# Side-chain replacements in a nanobody designed against lambda NinG

The target is NinG, a recombination protein of bacteriophage lambda. The site addressed here consists of a cysteine-containing loop and a neighboring acidic helical segment, and the binder is a nanobody (VHH).

Target sequence: MAIKIKPADTWFSKCIRQASKWTCERCGSVHEPGSMGLHCSHVFSRRHRTIRWCKENAQALCFSCHQWYGGNPVDSGAWVENEIGEGVIMVLREKMNLRIRVSKLEEKEIARHYKQQYENLLAGATDFDSWQ

Starting binder sequence: EVQLVESGGGLVQTGDSLRLSCAASGSTISTTTNAWFRQAPGKQRELVARVFANGWLKYADFAKVRFTISRDTAKQTVYLQMSSLRPEDTAVYYCAVIEGKRDYWGQGTQVTVSS

Structure prediction before any mutation:
């Protein structure tokens, strides 16, 4: 079943990709701002709404690295654990297992939050704050 | 053929500083992604710091304040400046070069921090 993209997802993706300086975090390929060739890739599926918009649950990956990630779960699992740390992975699993509901009102607040974070990044901020 | 040789490790005391060096041959460090990883006994290898070809720097949380990655393109050398060292920084430190989809690794240099 296809996951519907919400405004919160759009702004979150922009934050992830802008904060990476439009650089693939695996292979280092550089993309023009706004490029469709750089994706917001998720560590755990977006179906897990408790962590869907958690900064630590996403990385900027180019198209080929994103396909590699999805097609190589053992290798990509090892890679992400080395890249973000076992402790971060454990926290994401704990949050995911809580299965806390995110209301439509909160989802709109999440979208507003990441829109502001994206504007801060364009204005020169080097990083952004996670909602979750 | 890319070859990486780490140096500068050793035994130091808590609070000391240490600079690790990674001499690269067979690649141009200004056009590659360069990284330092570390592996403590019984633990998995973990990222310390990365510098992408475009100059973007990425640090692990434990390294953001105390460690600095840099490079000298004239010497084809990547550095890790470590300050305020703690016993938990004890590990083998590896430099890595990412060129396209291929990763190249050095043999590692031991850093031991005594209390």

Numbering is sequential along each chain and follows no antibody scheme. All structures and effects described here are computed, and none is measured experimentally.

In the starting model, binder residues F52, N54 and W56 of CDR2 lie against the target loop, while R50 and K58 pair with target glutamates. Framework residue L47 forms a main-chain hydrogen bond with target N82 and rests on E83. Each step modifies the best design so far, called the reference, and is compared with it.

## 1. R50Q and F52M

Both replacements are in CDR2, where R50 forms a salt bridge with target E83 and F52 lies against target T23, E25 and G28. The variant is predicted to bind the target far worse, so the starting design remains the reference. The binder docks differently, with Q50 hydrogen-bonding to the backbone of target I84, E86 and G87, and both new residues touching G85. Losing the charge pair and the ring together probably undermines the original placement, although their effects cannot be separated.

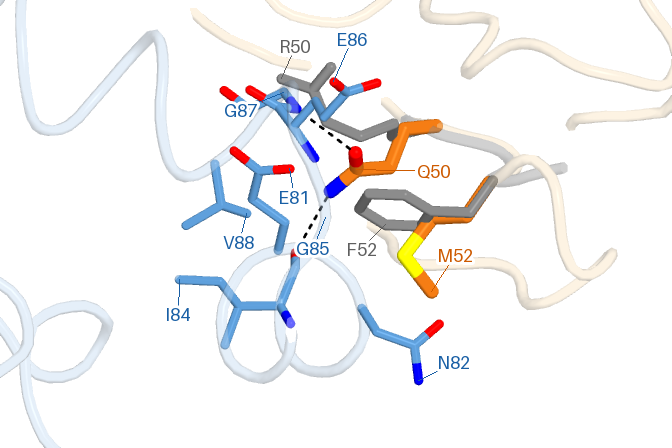
R50Q and F52M near target I84 to G87, with the old binder laid onto the new pose; old side chains are gray, new ones orange and target residues blue. In every panel, a dashed line is a polar contact in that particular model; the text follows the consensus of the predictions, so the two can differ.

## 2. F52S

Serine replaces the binder ring that covers target T23, E25 and G28. The computed result points to a large loss in affinity, and the replacement is dropped. The variant has no reliable placement on the target, plausibly because serine is too small to cover this stretch of loop.

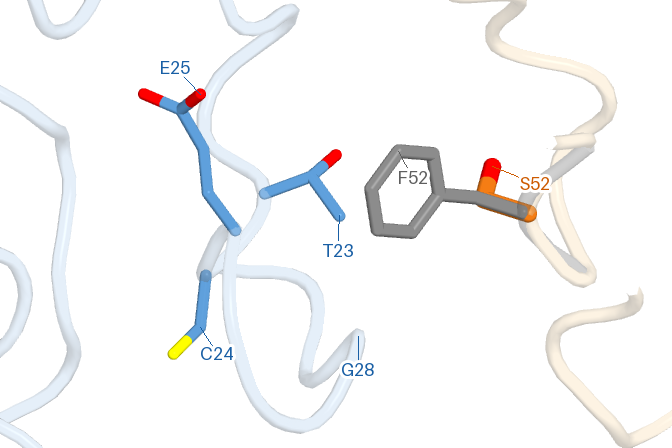
F52S beside target T23, C24, E25 and G28, with the variant laid onto the earlier pose.

## 3. F52L

The same ring over target T23, E25 and G28 gives way to leucine, a branched hydrophobic residue. The model suggests that F52L leaves affinity far lower than before, so F52 stays. Again no dependable binding geometry emerges. Hydrophobicity alone appears insufficient, and the flat aromatic face may be what fits against the loop, where G28 leaves the backbone exposed.

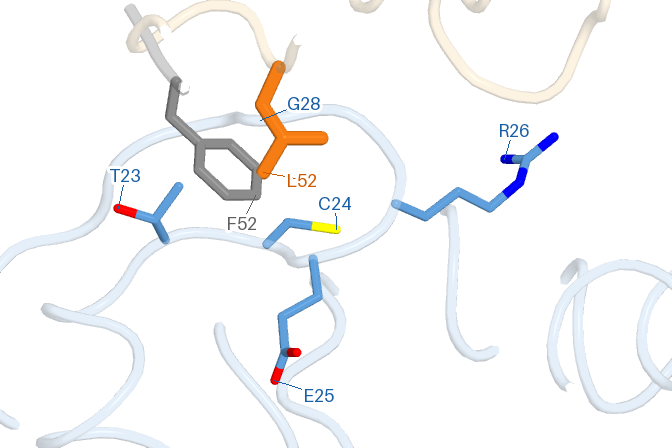
F52L with target T23, E25, R26 and G28.

## 4. I98F

Phenylalanine replaces I98 in CDR3, a residue that only grazes target R26 and C27. For I98F, the predicted binding verdict is unfavorable, and the reference is unchanged. F98 makes no persistent contact with the target, so the ring seems to add bulk without adding useful packing.

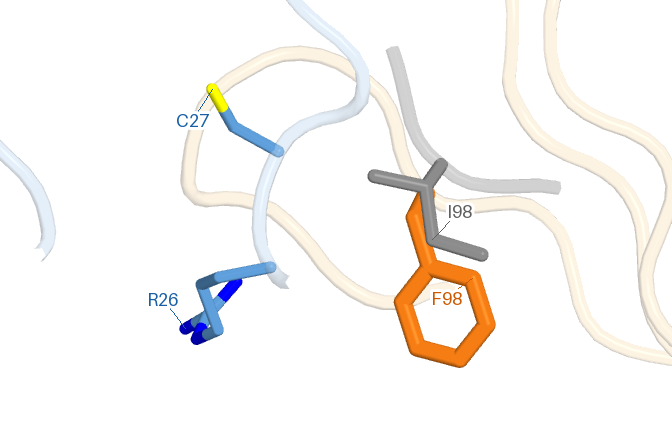
I98F with target R26 and C27.

## 5. T31I and G55D

This step changes T31 in CDR1 and G55 in CDR2, neither of which is in regular contact with the target. Carrying T31I and G55D, the binder is predicted to bind better than the reference, and both replacements are carried forward. The new residues also stay off the target, so contacts do not explain the gain. An effect on the shape of the binder's loops is possible, but neither replacement can be credited alone.

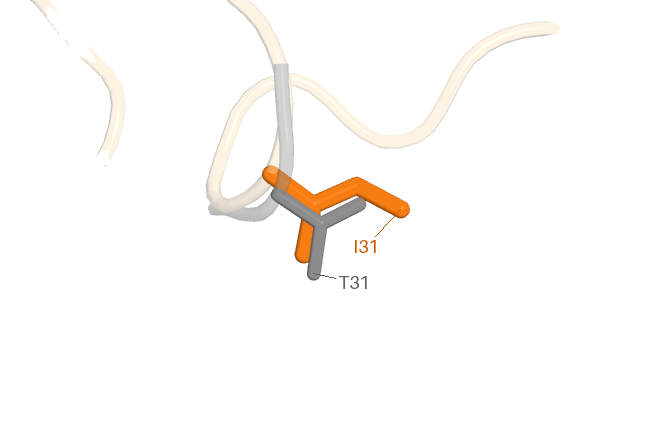
T31I, with no target residue close enough to be drawn.

## 6. W56E and I98L

In CDR2, W56 spreads across target S20, K21, T23 and E25, while I98 in CDR3 brushes R26 and C27. The W56E and I98L variant is expected to bind far worse and is discarded. The model cannot place it with confidence. A likely cause is the exchange of a broad ring for a negative charge near target E25, though I98L may contribute.

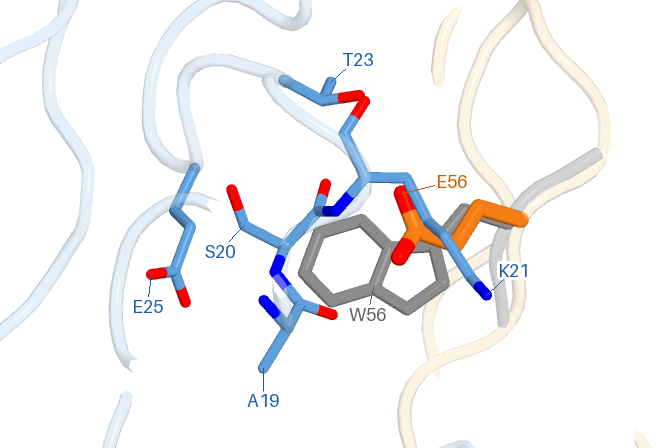
W56E near target S20, K21, T23 and E25, with the variant laid onto the earlier pose.

## 7. T33N and K58S

T33 in CDR1 lightly touches target C27 and G28, and K58 in CDR2 forms salt bridges with target E25 and E83. The computed reading on T33N with K58S is a large loss in affinity, and neither is kept. The complex has no well-defined arrangement. Serine cannot link the glutamates of loop and helix as lysine does, which could account for the loss, but T33N is not tested separately.

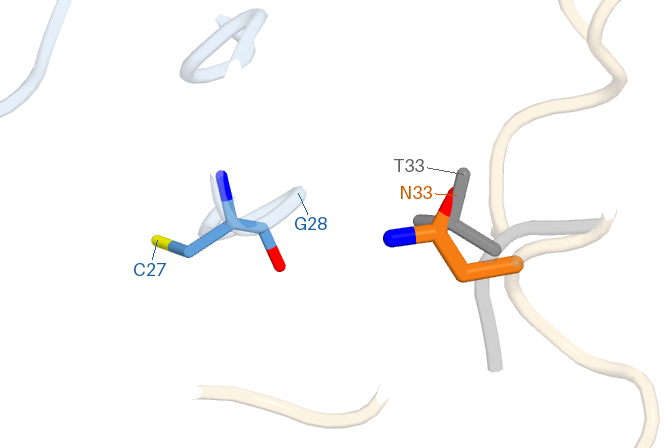
T33N near target C27 and G28, with the variant laid onto the earlier pose.

## 8. W56N and K101I

Asparagine replaces W56, which covers target S20, K21, T23 and E25, and isoleucine replaces K101 of CDR3, which hydrogen-bonds to target S64. The model suggests that the pair leaves affinity much lower than before, and the reference stands. No convincing docking is found. The variant gives up both a large packing surface and a side-chain hydrogen-bond donor, and either loss may matter.

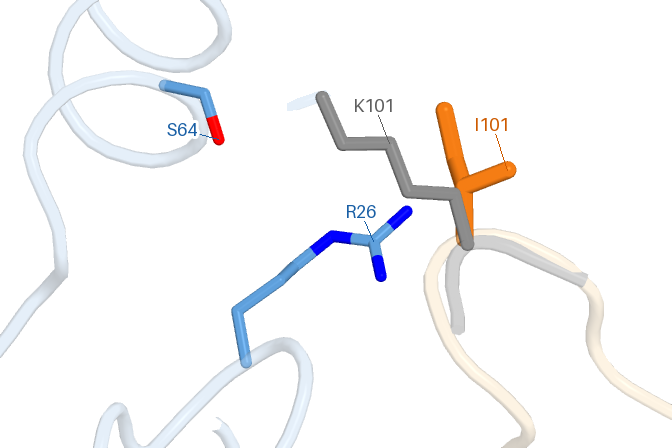
K101I near target R26 and S64, with the variant laid onto the earlier pose.

## 9. R50E and I98R

R50E reverses the charge of the binder residue paired with target E83, and I98R puts a positive charge at a position skimming target R26 and C27. For this pair, the predicted verdict is strongly unfavorable, and both are dropped. The binder's position becomes uncertain. Repulsion is a reasonable explanation, since the original geometry would put E50 near target E83 and R98 near target R26.

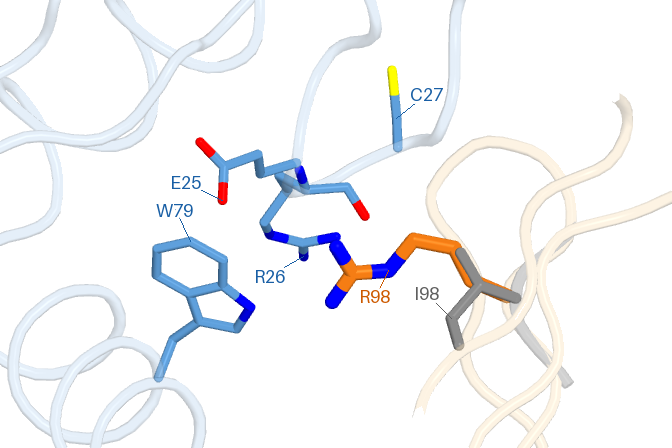
I98R near target E25, R26, C27 and W79, with the variant laid onto the earlier pose.

## 10. F52Y and L57E

F52Y adds a hydroxyl to the ring lying on target T23, E25 and G28, and L57E changes a CDR2 residue with no lasting target contact. Carrying both, the binder is predicted to bind better and becomes the new reference.

Y52 preserves the ring's packing and adds a hydrogen bond to the backbone of target E25, while E57 remains out of contact. Elsewhere, binder K64 comes close to the like-charged target K55. The new hydrogen bond is a plausible source of the gain, but its effect is not isolated from that of L57E.

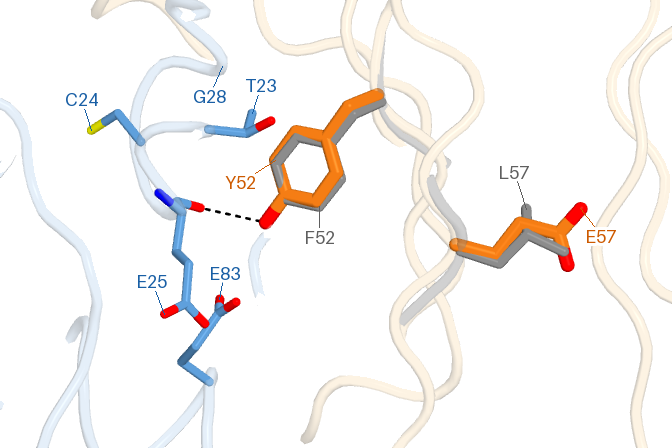
F52Y and L57E with target T23, C24, E25, G28 and E83.

## 11. Y52L and K101Y

In the reference, Y52 lies on the target loop and bonds to the E25 backbone, while K101 rests against target C27 and C65 and hydrogen-bonds to S64. The Y52L and K101Y variant is predicted to bind far worse and is set aside.

The binder shifts. L52 touches only target E25 and G28, and Y101 lies against Q67 and W68. Binder T33 gains hydrogen bonds to the backbone of target R26 and C27, but L47 loses target N82 and E83, and N54 loses V30. The new contacts apparently do not make up for the old, in line with the result for leucine in step 3.

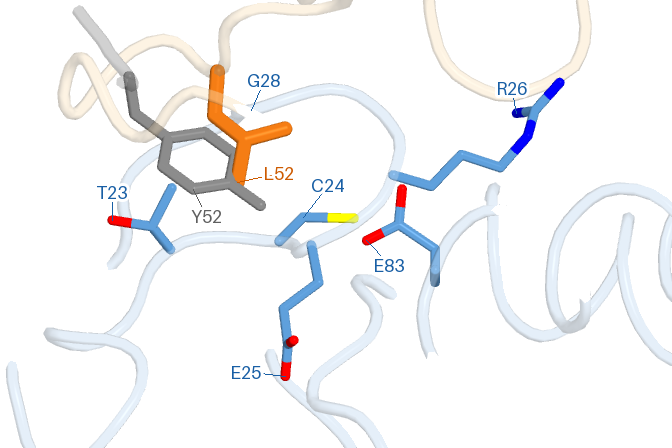
Y52L with target T23, E25, G28 and E83.

## 12. I98T

Threonine replaces I98, which in the reference makes only glancing contact with target R26. The computed result points to a gain in affinity, and I98T joins the reference. T98 touches R26 just as lightly, so the contacts offer no explanation. A smaller, more polar residue that keeps the β-branch of isoleucine may suit this edge of the interface or the conformation of CDR3.

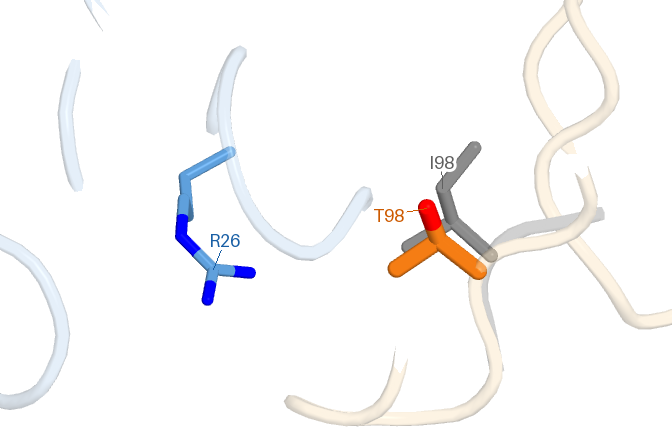
I98T with target R26.

## 13. W56I

Isoleucine replaces the tryptophan spanning target S20, K21, T23 and E25, with no accompanying change. The model suggests that W56I leaves affinity far lower than before, so W56 is retained. The variant lacks a trustworthy docked structure. This step isolates position 56 and implies that a compact aliphatic group cannot stand in for the broad indole ring.

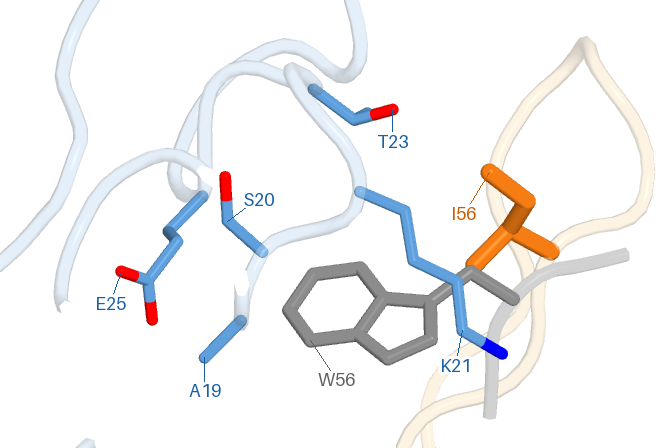
W56I with target A19, S20, K21, T23 and E25.

## 14. Y52R and T98S

Arginine replaces Y52, which contacts target T23, E25 and G28, and serine replaces T98 at the fringe of target R26. For this combination, the modelled binding verdict is strongly unfavorable, and the reference holds. No clear binding mode is obtained. Arginine could in principle pair with the nearby glutamates, but the result fits the other losses of the ring at position 52. The share due to T98S is unknown.

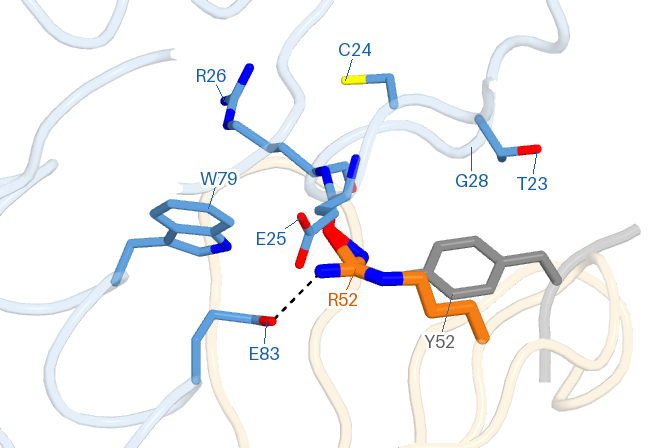
Y52R with target T23, E25, G28, W79 and E83.

## 15. W56Y

Tyrosine replaces the indole lying across target S20, K21, T23 and E25. Carrying W56Y, the binder is expected to bind worse than the reference, which keeps its tryptophan. Y56 sits against target A19, S20 and K21 but no longer reaches T23 or E25. The loss is milder than with isoleucine, suggesting that an aromatic ring preserves docking while the larger indole covers the patch more fully.

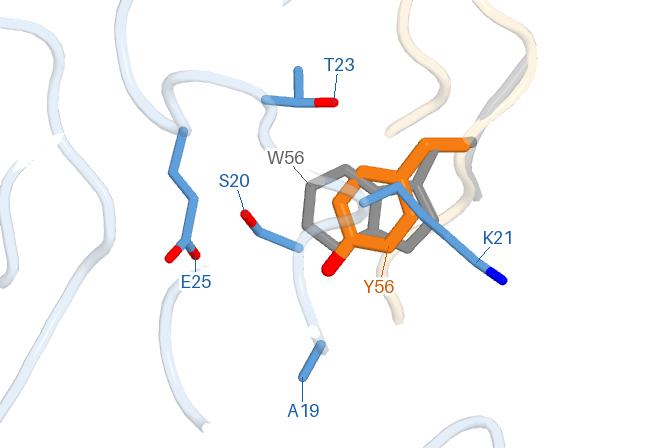
W56Y with target A19, S20, K21, T23 and E25.

## 16. R50N and G100Y

Asparagine replaces R50, the salt-bridge partner of target E83, and tyrosine replaces G100 of CDR3, which just reaches target C27. The variant is predicted to bind far worse and is not adopted. Its orientation on the target is unresolved. Loss of the charge pair would fit steps 1 and 9, although replacing a flexible glycine with a bulky residue could also distort CDR3.

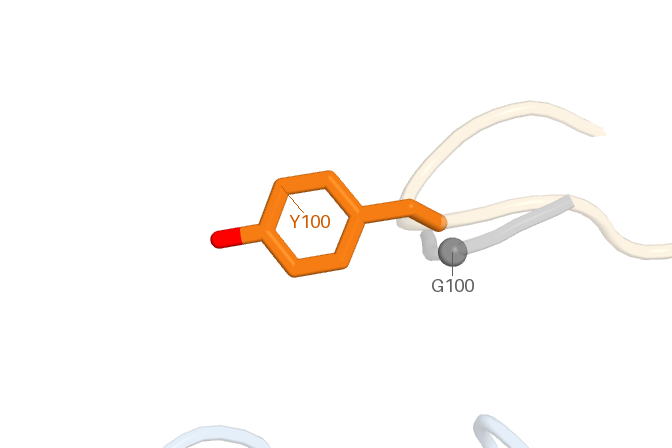
G100Y, with the variant laid onto the earlier pose and no target residue close enough to be drawn.

## 17. N54Y and K58R

In CDR2, N54 hydrogen-bonds to target T23 and touches V30, while K58 bridges target E25 and E83. The computed reading on N54Y with K58R is a large loss in affinity, and neither is carried forward. The model yields no credible placement. Because arginine keeps the positive charge, the cause may be crowding by Y54, loss of the bond to T23, or the different shape of R58.

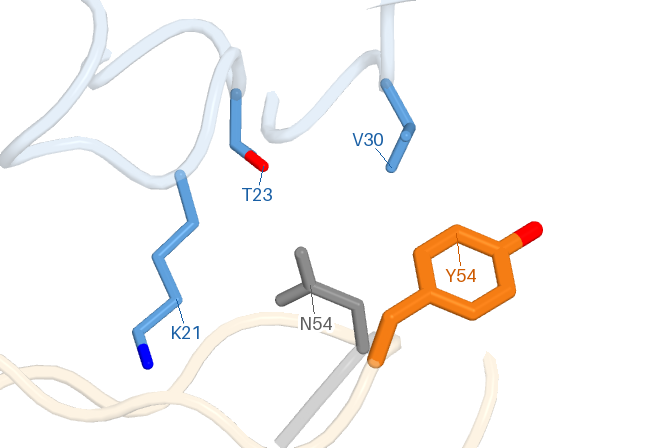
N54Y with target K21, T23 and V30.

## Final design and preferences of the site

The best design is the reference established in step 12, which carries T31I, F52Y, G55D, L57E and I98T. It is predicted to bind far better than the starting design, and its interface is modelled with confidence.

Final binder sequence: EVQLVESGGGLVQTGDSLRLSCAASGSTISITTNAWFRQAPGKQRELVARVYANDWEKYADFAKVRFTISRDTAKQTVYLQMSSLRPEDTAVYYCAVTEGKRDYWGQGTQVTVSS

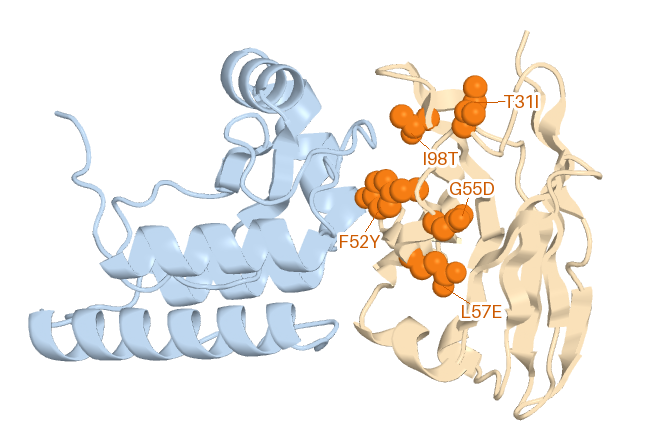
The whole final complex, with the target in pale blue, the binder in pale orange and the side chains that differ from the start as orange spheres.

The predictions favor an interface centered on CDR2, with aromatic side chains against the target loop. Position 52 appears to need a flat ring over target T23, E25 and G28, and tyrosine there also bonds to the E25 backbone. At position 56, tryptophan is favored over tyrosine and strongly favored over isoleucine.

The favored designs also keep R50 against target E83, K58 between E25 and E83, and the small polar N54 beside T23. K101 in CDR3 contacts target R26, C27, S64 and C65. Evidence for these positions is less direct, since each is changed only alongside another. In the final model, framework residues F37, Q44 and L47 add support along target N82, E83 and E86, and binder K64 pairs with target D127.

At the margin, the predictions favor threonine over isoleucine or phenylalanine at position 98, and they favor I31 with D55 for reasons the contacts do not reveal. They argue against non-aromatic residues at 52 or 56, against removing or reversing the positive charges that face the target glutamates, and, more tentatively, against bulky rings at 54, 100 and 101.